User: A tyrosine sits among acidic residues on the helical face of this target, a prophage protein from Lactobacillaceae. How does the starting nanobody meet it?

Target sequence: MKKTKDLDELVFEAGSLVTSIDALDDFVYDYFVNKNIDHSEKLSGLITVIKQYAENHYTDIDDLNTFGGDEQ

Starting nanobody: QVQLQESGGGLVQAGGSLRLSCAASGNISSFDKMGWYRQAPGKEREFVASILGSTVTKYADSVKGRFTISRDNAKNTVYLQMNSLKPEDTAVYYCAVLRLSGKGSDDDALYWGQGTQVTVSS

Predicted structure:
């Protein structure tokens, strides 16, 4: 039976998503952009946008879990 | 087992700068989030800064605009660049590996370094 995730689990998943995209960004940069593979800049640009959304999401939900962004 | 070694502490005059380093070794797959804490004599250890991955940073209000956390490309070393130092920044500074979720307290730390002393004279 599926259980409902709590906020702590959601923050962990969001953080894992950020680090996964960060690793993908590094991989695409090292093996595609640096090697001038066709369409690499468009792919890198898309990853940059997705990473920003993931980072914003993690920050927002982590702030909710800590009960106050002013106590960072 | 994870080991954290801080370096770069010392004595500096107010207004000066220091750069702390924290080298991590051991099972490195768990170094996604790292940070710095500090403890002044007679006070509780307090959060200073954290970094998730290479780009997501968070700072205590007391150090915003003066301190910068960063890490190397291999993500084995975390740095704390401390500028415009004040006597109130005097403390033992600790590097930590952090859980991805938590409430911003020192209970978030999974592993601690031994600490490095920073002393800011007036």

Model: That tyrosine is the target's Y58, with each chain numbered sequentially rather than by an antibody scheme. The binder's K33 and the backbone of its L100 hydrogen-bond to it, while its L52 and V56 pack against it. Nearby, the target offers nonpolar surface at V11, F12 and V18, and carboxylates at D8, D22, D26, E55, D62 and D63. All structures and binding outcomes here are computed, not measured. Each trial is compared with the baseline, the best design so far.

User: The first trial replaces K with R at position 58 in CDR2 and K with L at position 103 in CDR3. What happens?

Model: The binder's K58 forms salt bridges with target D62 and D63 and rests against Q72, while K103 only grazes N65 and T66. Predicted affinity is lower, and no reliable binding arrangement emerges. Arginine keeps the charge but changes its geometry, and leucine removes a charge near an acidic surface; either could be responsible.

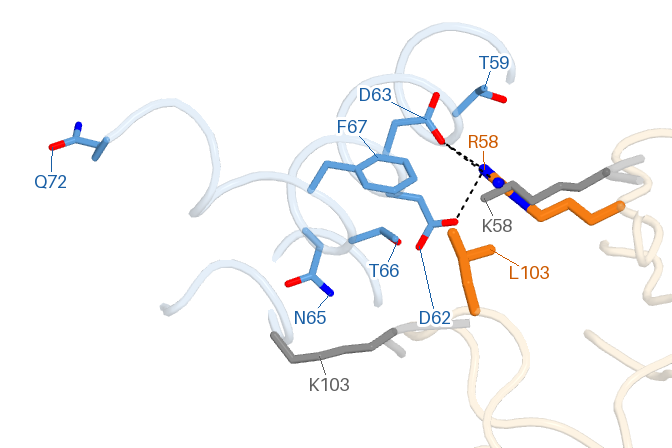
K to R at position 58 and K to L at position 103 near target D62, D63 and T66, with old side chains gray, new ones orange and target residues blue. The close-ups each come from a single predicted structure, whose polar contacts are dashed; the description keeps to bonds found in a majority of the models.

User: What about S to T at position 29 in CDR1, with D to A at position 106 in CDR3?

Model: Neither original residue has a lasting contact with the target. The pair is predicted to be harmless, ranking about level with the baseline, and is not kept. The new side chains also stay clear, which probably explains the tolerance.

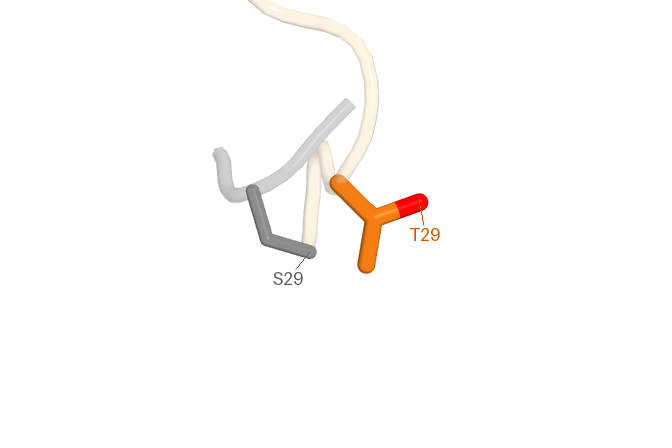
S to T at position 29, with no target residue close enough to draw.

User: And V to E at position 56?

Model: This CDR2 valine lies against target E55 and Y58. The variant ranks lower, and its placement on the target becomes uncertain. Glutamate would trade nonpolar packing for a negative charge beside E55, a likely source of repulsion.

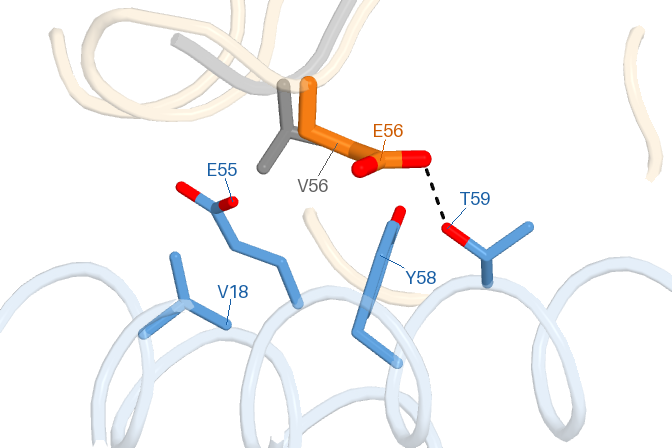
V to E at position 56, near target E55 and Y58.

User: Next come S to K at position 54 and T to R at position 55, both in CDR2. How do they fare?

Model: Binder S54 has no steady partner, and T55 hydrogen-bonds to target E55. The modelled interface improves, making this the baseline. K54 forms a salt bridge with target D26 and meets D22 through packing and a backbone hydrogen bond. R55 lies along E55 and pairs with its charge. Both come near the target's positive K51, but attraction to the carboxylates apparently outweighs that. Their separate contributions are unknown.

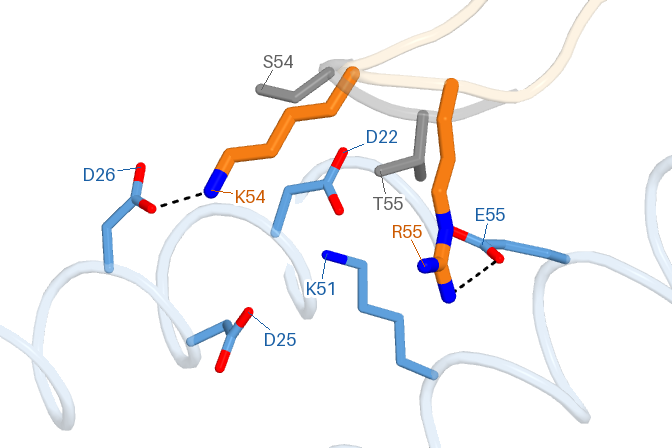
S to K at position 54 and T to R at position 55, near target D22, D26, K51 and E55.

User: What follows from L to Y at position 52, with G to H at position 104?

Model: In CDR2, L52 nestles against target V18, T19 and Y58; in CDR3, G104 makes no regular contact. The predicted effect is strongly negative, with no dependable model of the complex. Tyrosine may be too bulky for the leucine's space, although the histidine cannot be cleared.

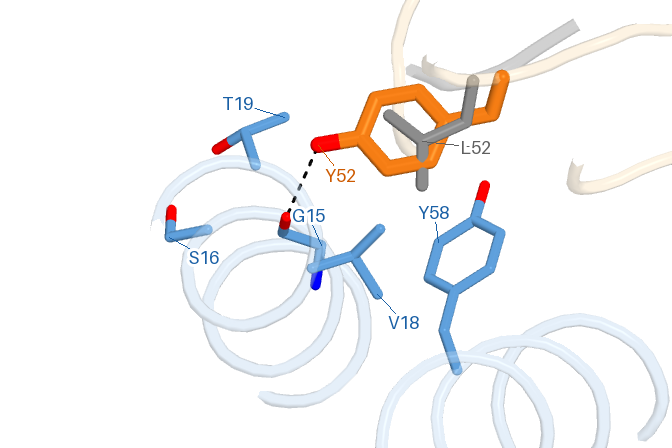
L to Y at position 52, near target V18, T19 and Y58.

User: What does K to Y at position 58 do alone?

Model: In this baseline, the lysine pairs with target D62 and D63, hydrogen-bonds to T66, and packs against T66 and F67. Predicted affinity is much lower, and the binder has no well-defined placement. A neutral ring cannot form those salt bridges and may fit poorly where a slender chain reaches in.

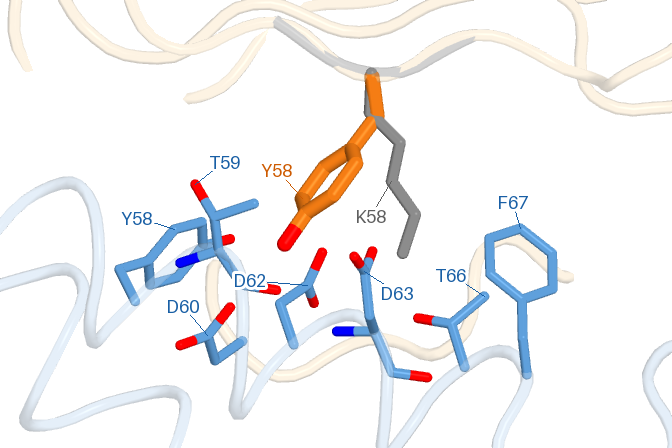
K to Y at position 58, overlaid on the earlier design's pose, near target D62, D63, T66 and F67.

User: How about S to T at position 101 in CDR3?

Model: The serine hydrogen-bonds to target D8 and fits against D8, V11 and F12. This replacement is predicted to be harmful. Threonine keeps the packing but loses the hydrogen bond, and the binder's L100 loses touch with target S16. The added methyl group may turn the hydroxyl away in a tight space.

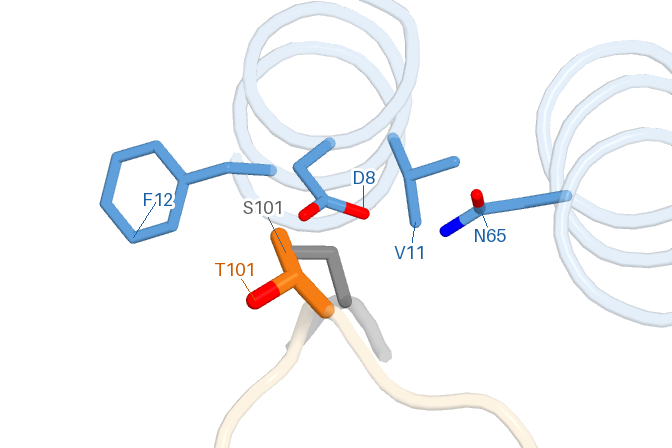
S to T at position 101, near target D8, V11 and F12.

User: Also in CDR3, what of R to Y at position 99 and K to H at position 103?

Model: R99 makes a salt bridge with target D8, and K103 a hydrogen bond with N65. The modelled interface deteriorates. Y99 finds no stable partner, and H103 merely brushes D8, N65 and T66. The binder shifts, its S101 losing the D8 bond and F12 packing, and its L100 leaving S16. The original polar contacts plausibly steady the whole loop.

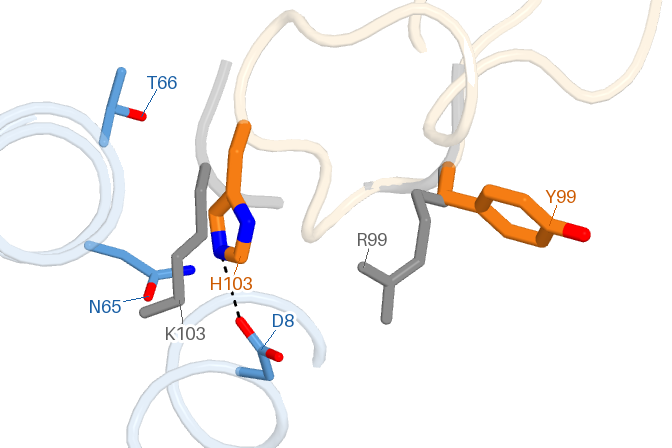
R to Y at position 99 and K to H at position 103, near target D8, N65 and T66.

User: Suppose it is R to K at position 99, with L to P at position 100?

Model: Beside R99's link to D8, L100 covers target F12, G15 and S16, its backbone bonded to Y58. This design ranks lower. K99 does not hold D8 despite its charge, and P100 retains only F12 and the backbone bond. Binder F31 gains packing on target T19, D22 and A23, while binder D32 leaves T19 and S101 leaves F12. Arginine's reach, leucine's coverage or both may matter.

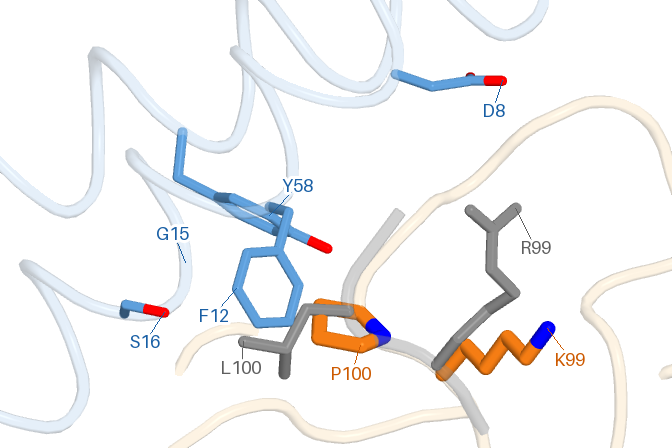
R to K at position 99 and L to P at position 100, near target D8, F12, G15 and S16.

User: And D to R at position 32 in CDR1, with L to N at position 100?

Model: D32 rests on target T19, and L100 spans F12, G15 and S16. The predicted effect is negative. R32 makes no lasting contact, while N100 keeps F12 and the backbone bond to Y58 but gives up G15 and S16. Binder F31 again settles on T19, D22 and A23, apparently without making up the loss. Extra positive charge seems of little use without a partner.

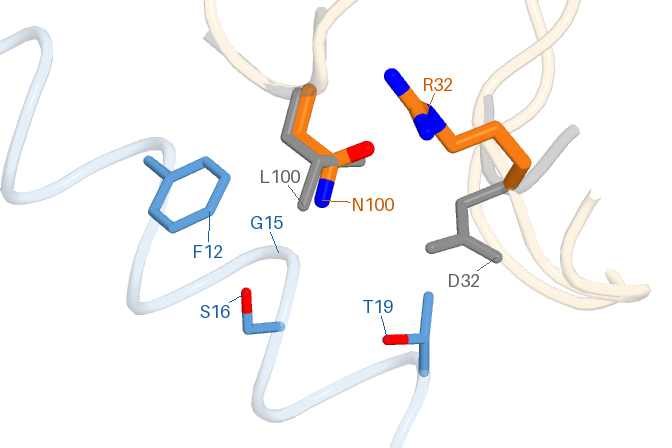
D to R at position 32 and L to N at position 100, near target F12, G15, S16 and T19.

User: What comes of L to N at position 52 and S to L at position 101?

Model: The leucine packs against target V18, T19 and Y58; the serine bonds to D8 beside V11 and F12. Together the replacements are predicted to be very harmful, leaving the complex without a trustworthy model. One puts a polar amide on largely nonpolar surface, and the other swaps a small hydroxyl side chain for bulk. Either could disrupt the fit.

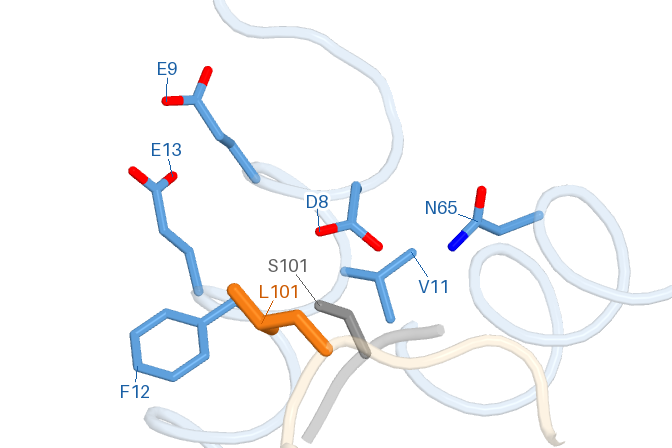
S to L at position 101, overlaid on the earlier design's pose, near target D8, V11 and F12.

User: How does R to Y at position 55 compare?

Model: The arginine packs and forms a salt bridge with target E55, close to K51. Predicted affinity is lower. Tyrosine only skims those residues, binder K54 loses its hold on D22, and L52 loses T19. The salt bridge therefore seems worth the nearby like charge.

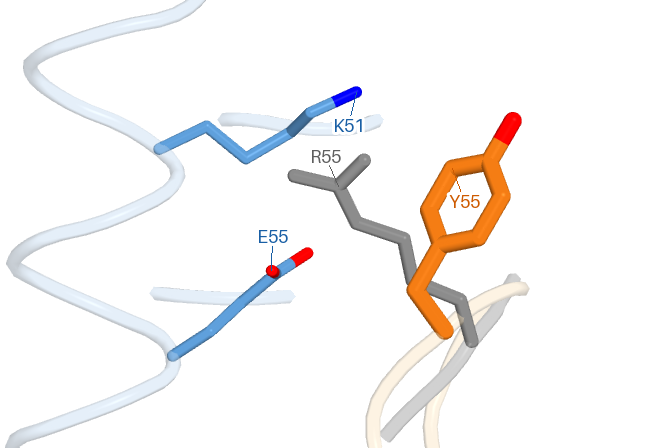
R to Y at position 55, near target K51 and E55.

User: What about G to R at position 53 in CDR2?

Model: The glycine makes only glancing contact with target D22. The predicted effect is positive, and R53 joins the baseline. It packs against target T19 and D22 and forms salt bridges with D22 and D26. Binder K54 trades its packing and backbone bond at D22 for a salt bridge, while L52 releases T19. The long cationic side chain probably fills unused space facing the aspartates.

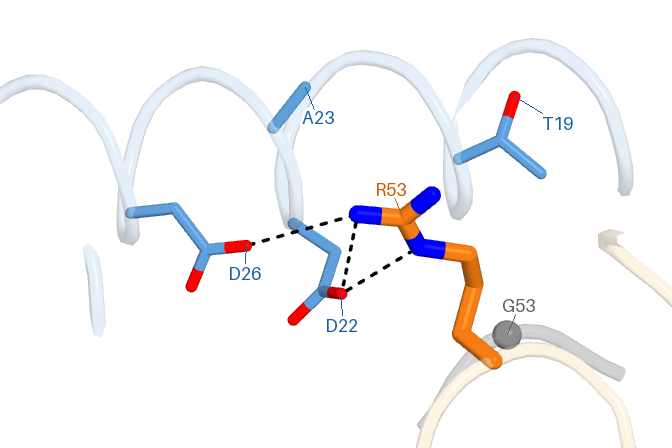
G to R at position 53, near target T19, D22 and D26.

User: Then V to P at position 56, with K to Y at position 58?

Model: V56 leans on target E55 and Y58, and the binder's K58 engages D62, D63, T66 and F67. The variant ranks far lower, with no convincing bound arrangement. The tyrosine replacement is already very harmful alone in the earlier prediction, so proline's own effect cannot be judged.

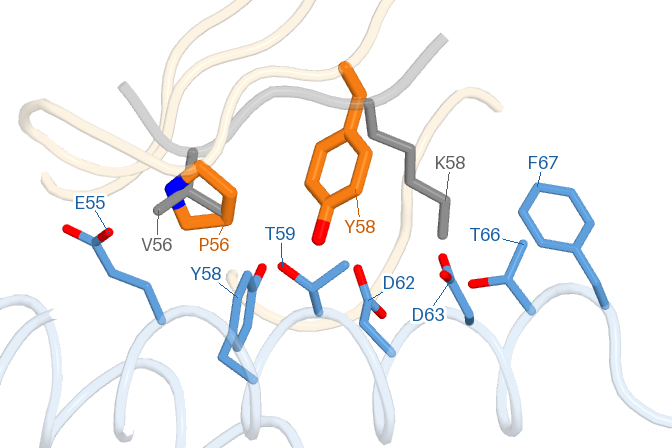
V to P at position 56 and K to Y at position 58, near target E55, Y58, D62 and D63.

User: What happens with G to Y at position 104 and D to V at position 106?

Model: G104 now just brushes target T66, and D106 has no steady contact. Predicted affinity is higher, so both enter the baseline. Y104 hydrogen-bonds to target D62 and packs against D62 and T66, while V106 stays off the target. Binder K103 gains a bond to the backbone of N65, and S101 loses one to the backbone of D8. The tyrosine's contacts offer a likely explanation, but it is not tested alone, and removing an acid could also contribute.

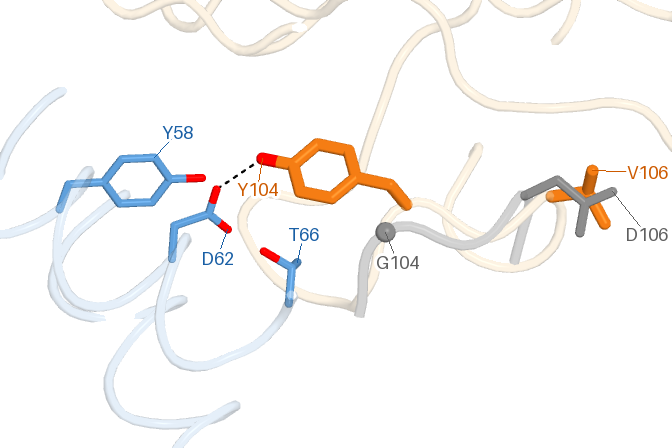
G to Y at position 104 and D to V at position 106, with target Y58, D62 and T66.

User: And R to Y at position 53?

Model: The arginine lies against target T19 and D22, pairing with D22 and D26. The modelled interface deteriorates sharply. Tyrosine packs on D22 and hydrogen-bonds to D26, but the salt bridges vanish, as does that between binder K54 and D22. Binder K58 also leaves T66, though L52 regains T19 and L100 touches S16. This patch seems to need charge as well as bulk.

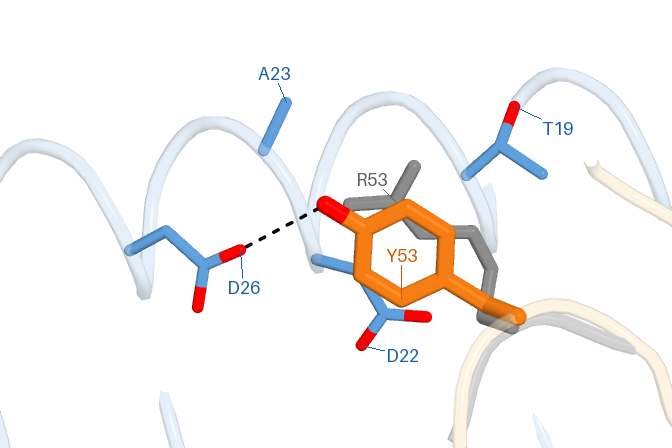
R to Y at position 53, near target T19, D22 and D26.

User: What of D to G at position 32, with Y to W at position 104?

Model: D32 touches target T19, while Y104 bonds to D62 and packs against D62 and T66. Predicted affinity is far lower. G32 loses its contact, and W104 keeps only T66. Binder K58 loses packing on T66 and F67 but bonds to the backbone of D62; K103 exchanges its N65 backbone bond for packing. The missing tyrosine hydroxyl may matter, as may a more flexible CDR1.

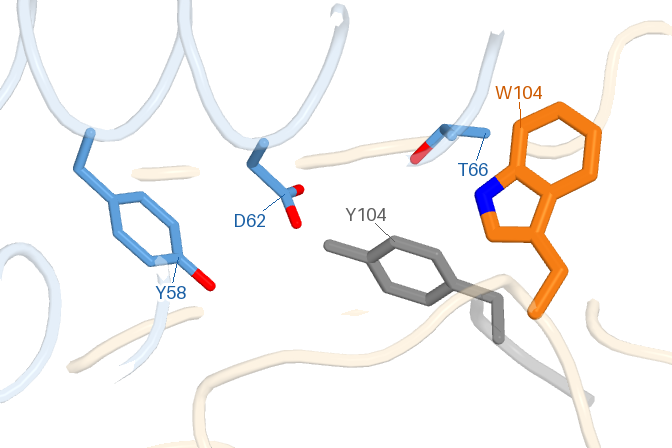
Y to W at position 104, near target Y58, D62 and T66.

User: Which design ranks highest overall?

Model: The one carrying G to R at position 53, S to K at position 54, T to R at position 55, G to Y at position 104 and D to V at position 106. It ranks far higher than the start, with a confidently predicted interface.

Final nanobody: QVQLQESGGGLVQAGGSLRLSCAASGNISSFDKMGWYRQAPGKEREFVASILRKRVTKYADSVKGRFTISRDNAKNTVYLQMNSLKPEDTAVYYCAVLRLSGKYSVDDALYWGQGTQVTVSS

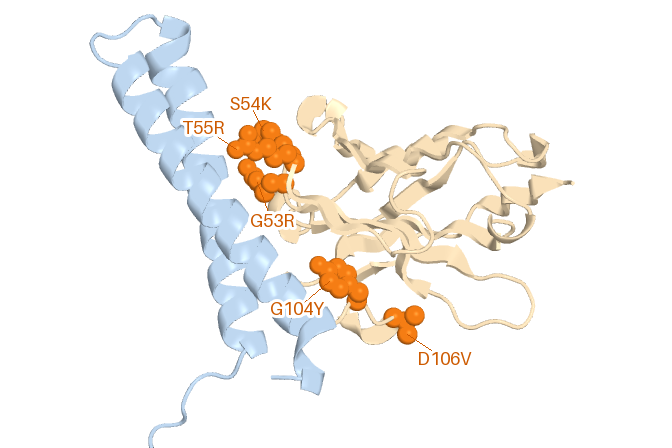
The final complex, with the target pale blue, the binder pale orange and side chains that differ from the start as orange spheres.

User: So what does this target want from a binder?

Model: The predictions favor long, positive side chains aimed at particular carboxylates: binder R53 and K54 at target D22 and D26, R55 at E55, K58 at D62 and D63, and R99 at D8. Around target Y58, they favor aliphatic packing from binder L52 and V56, with hydrogen bonds from K33 and the L100 backbone. In CDR3, they favor leucine at 100 over target F12 and G15, a small hydroxyl at 101 for D8, and tyrosine at 104 for D62 and T66.

They disfavor tyrosine in place of the charges at binder positions 53, 55 and 58, an acid at 56, and added bulk at 101. Evidence for keeping binder D32, L52, R99, L100, K103 and Y104 comes from paired replacements and is less certain. Even swaps that preserve charge call for caution, since the predictions appear to reward reach and shape as well.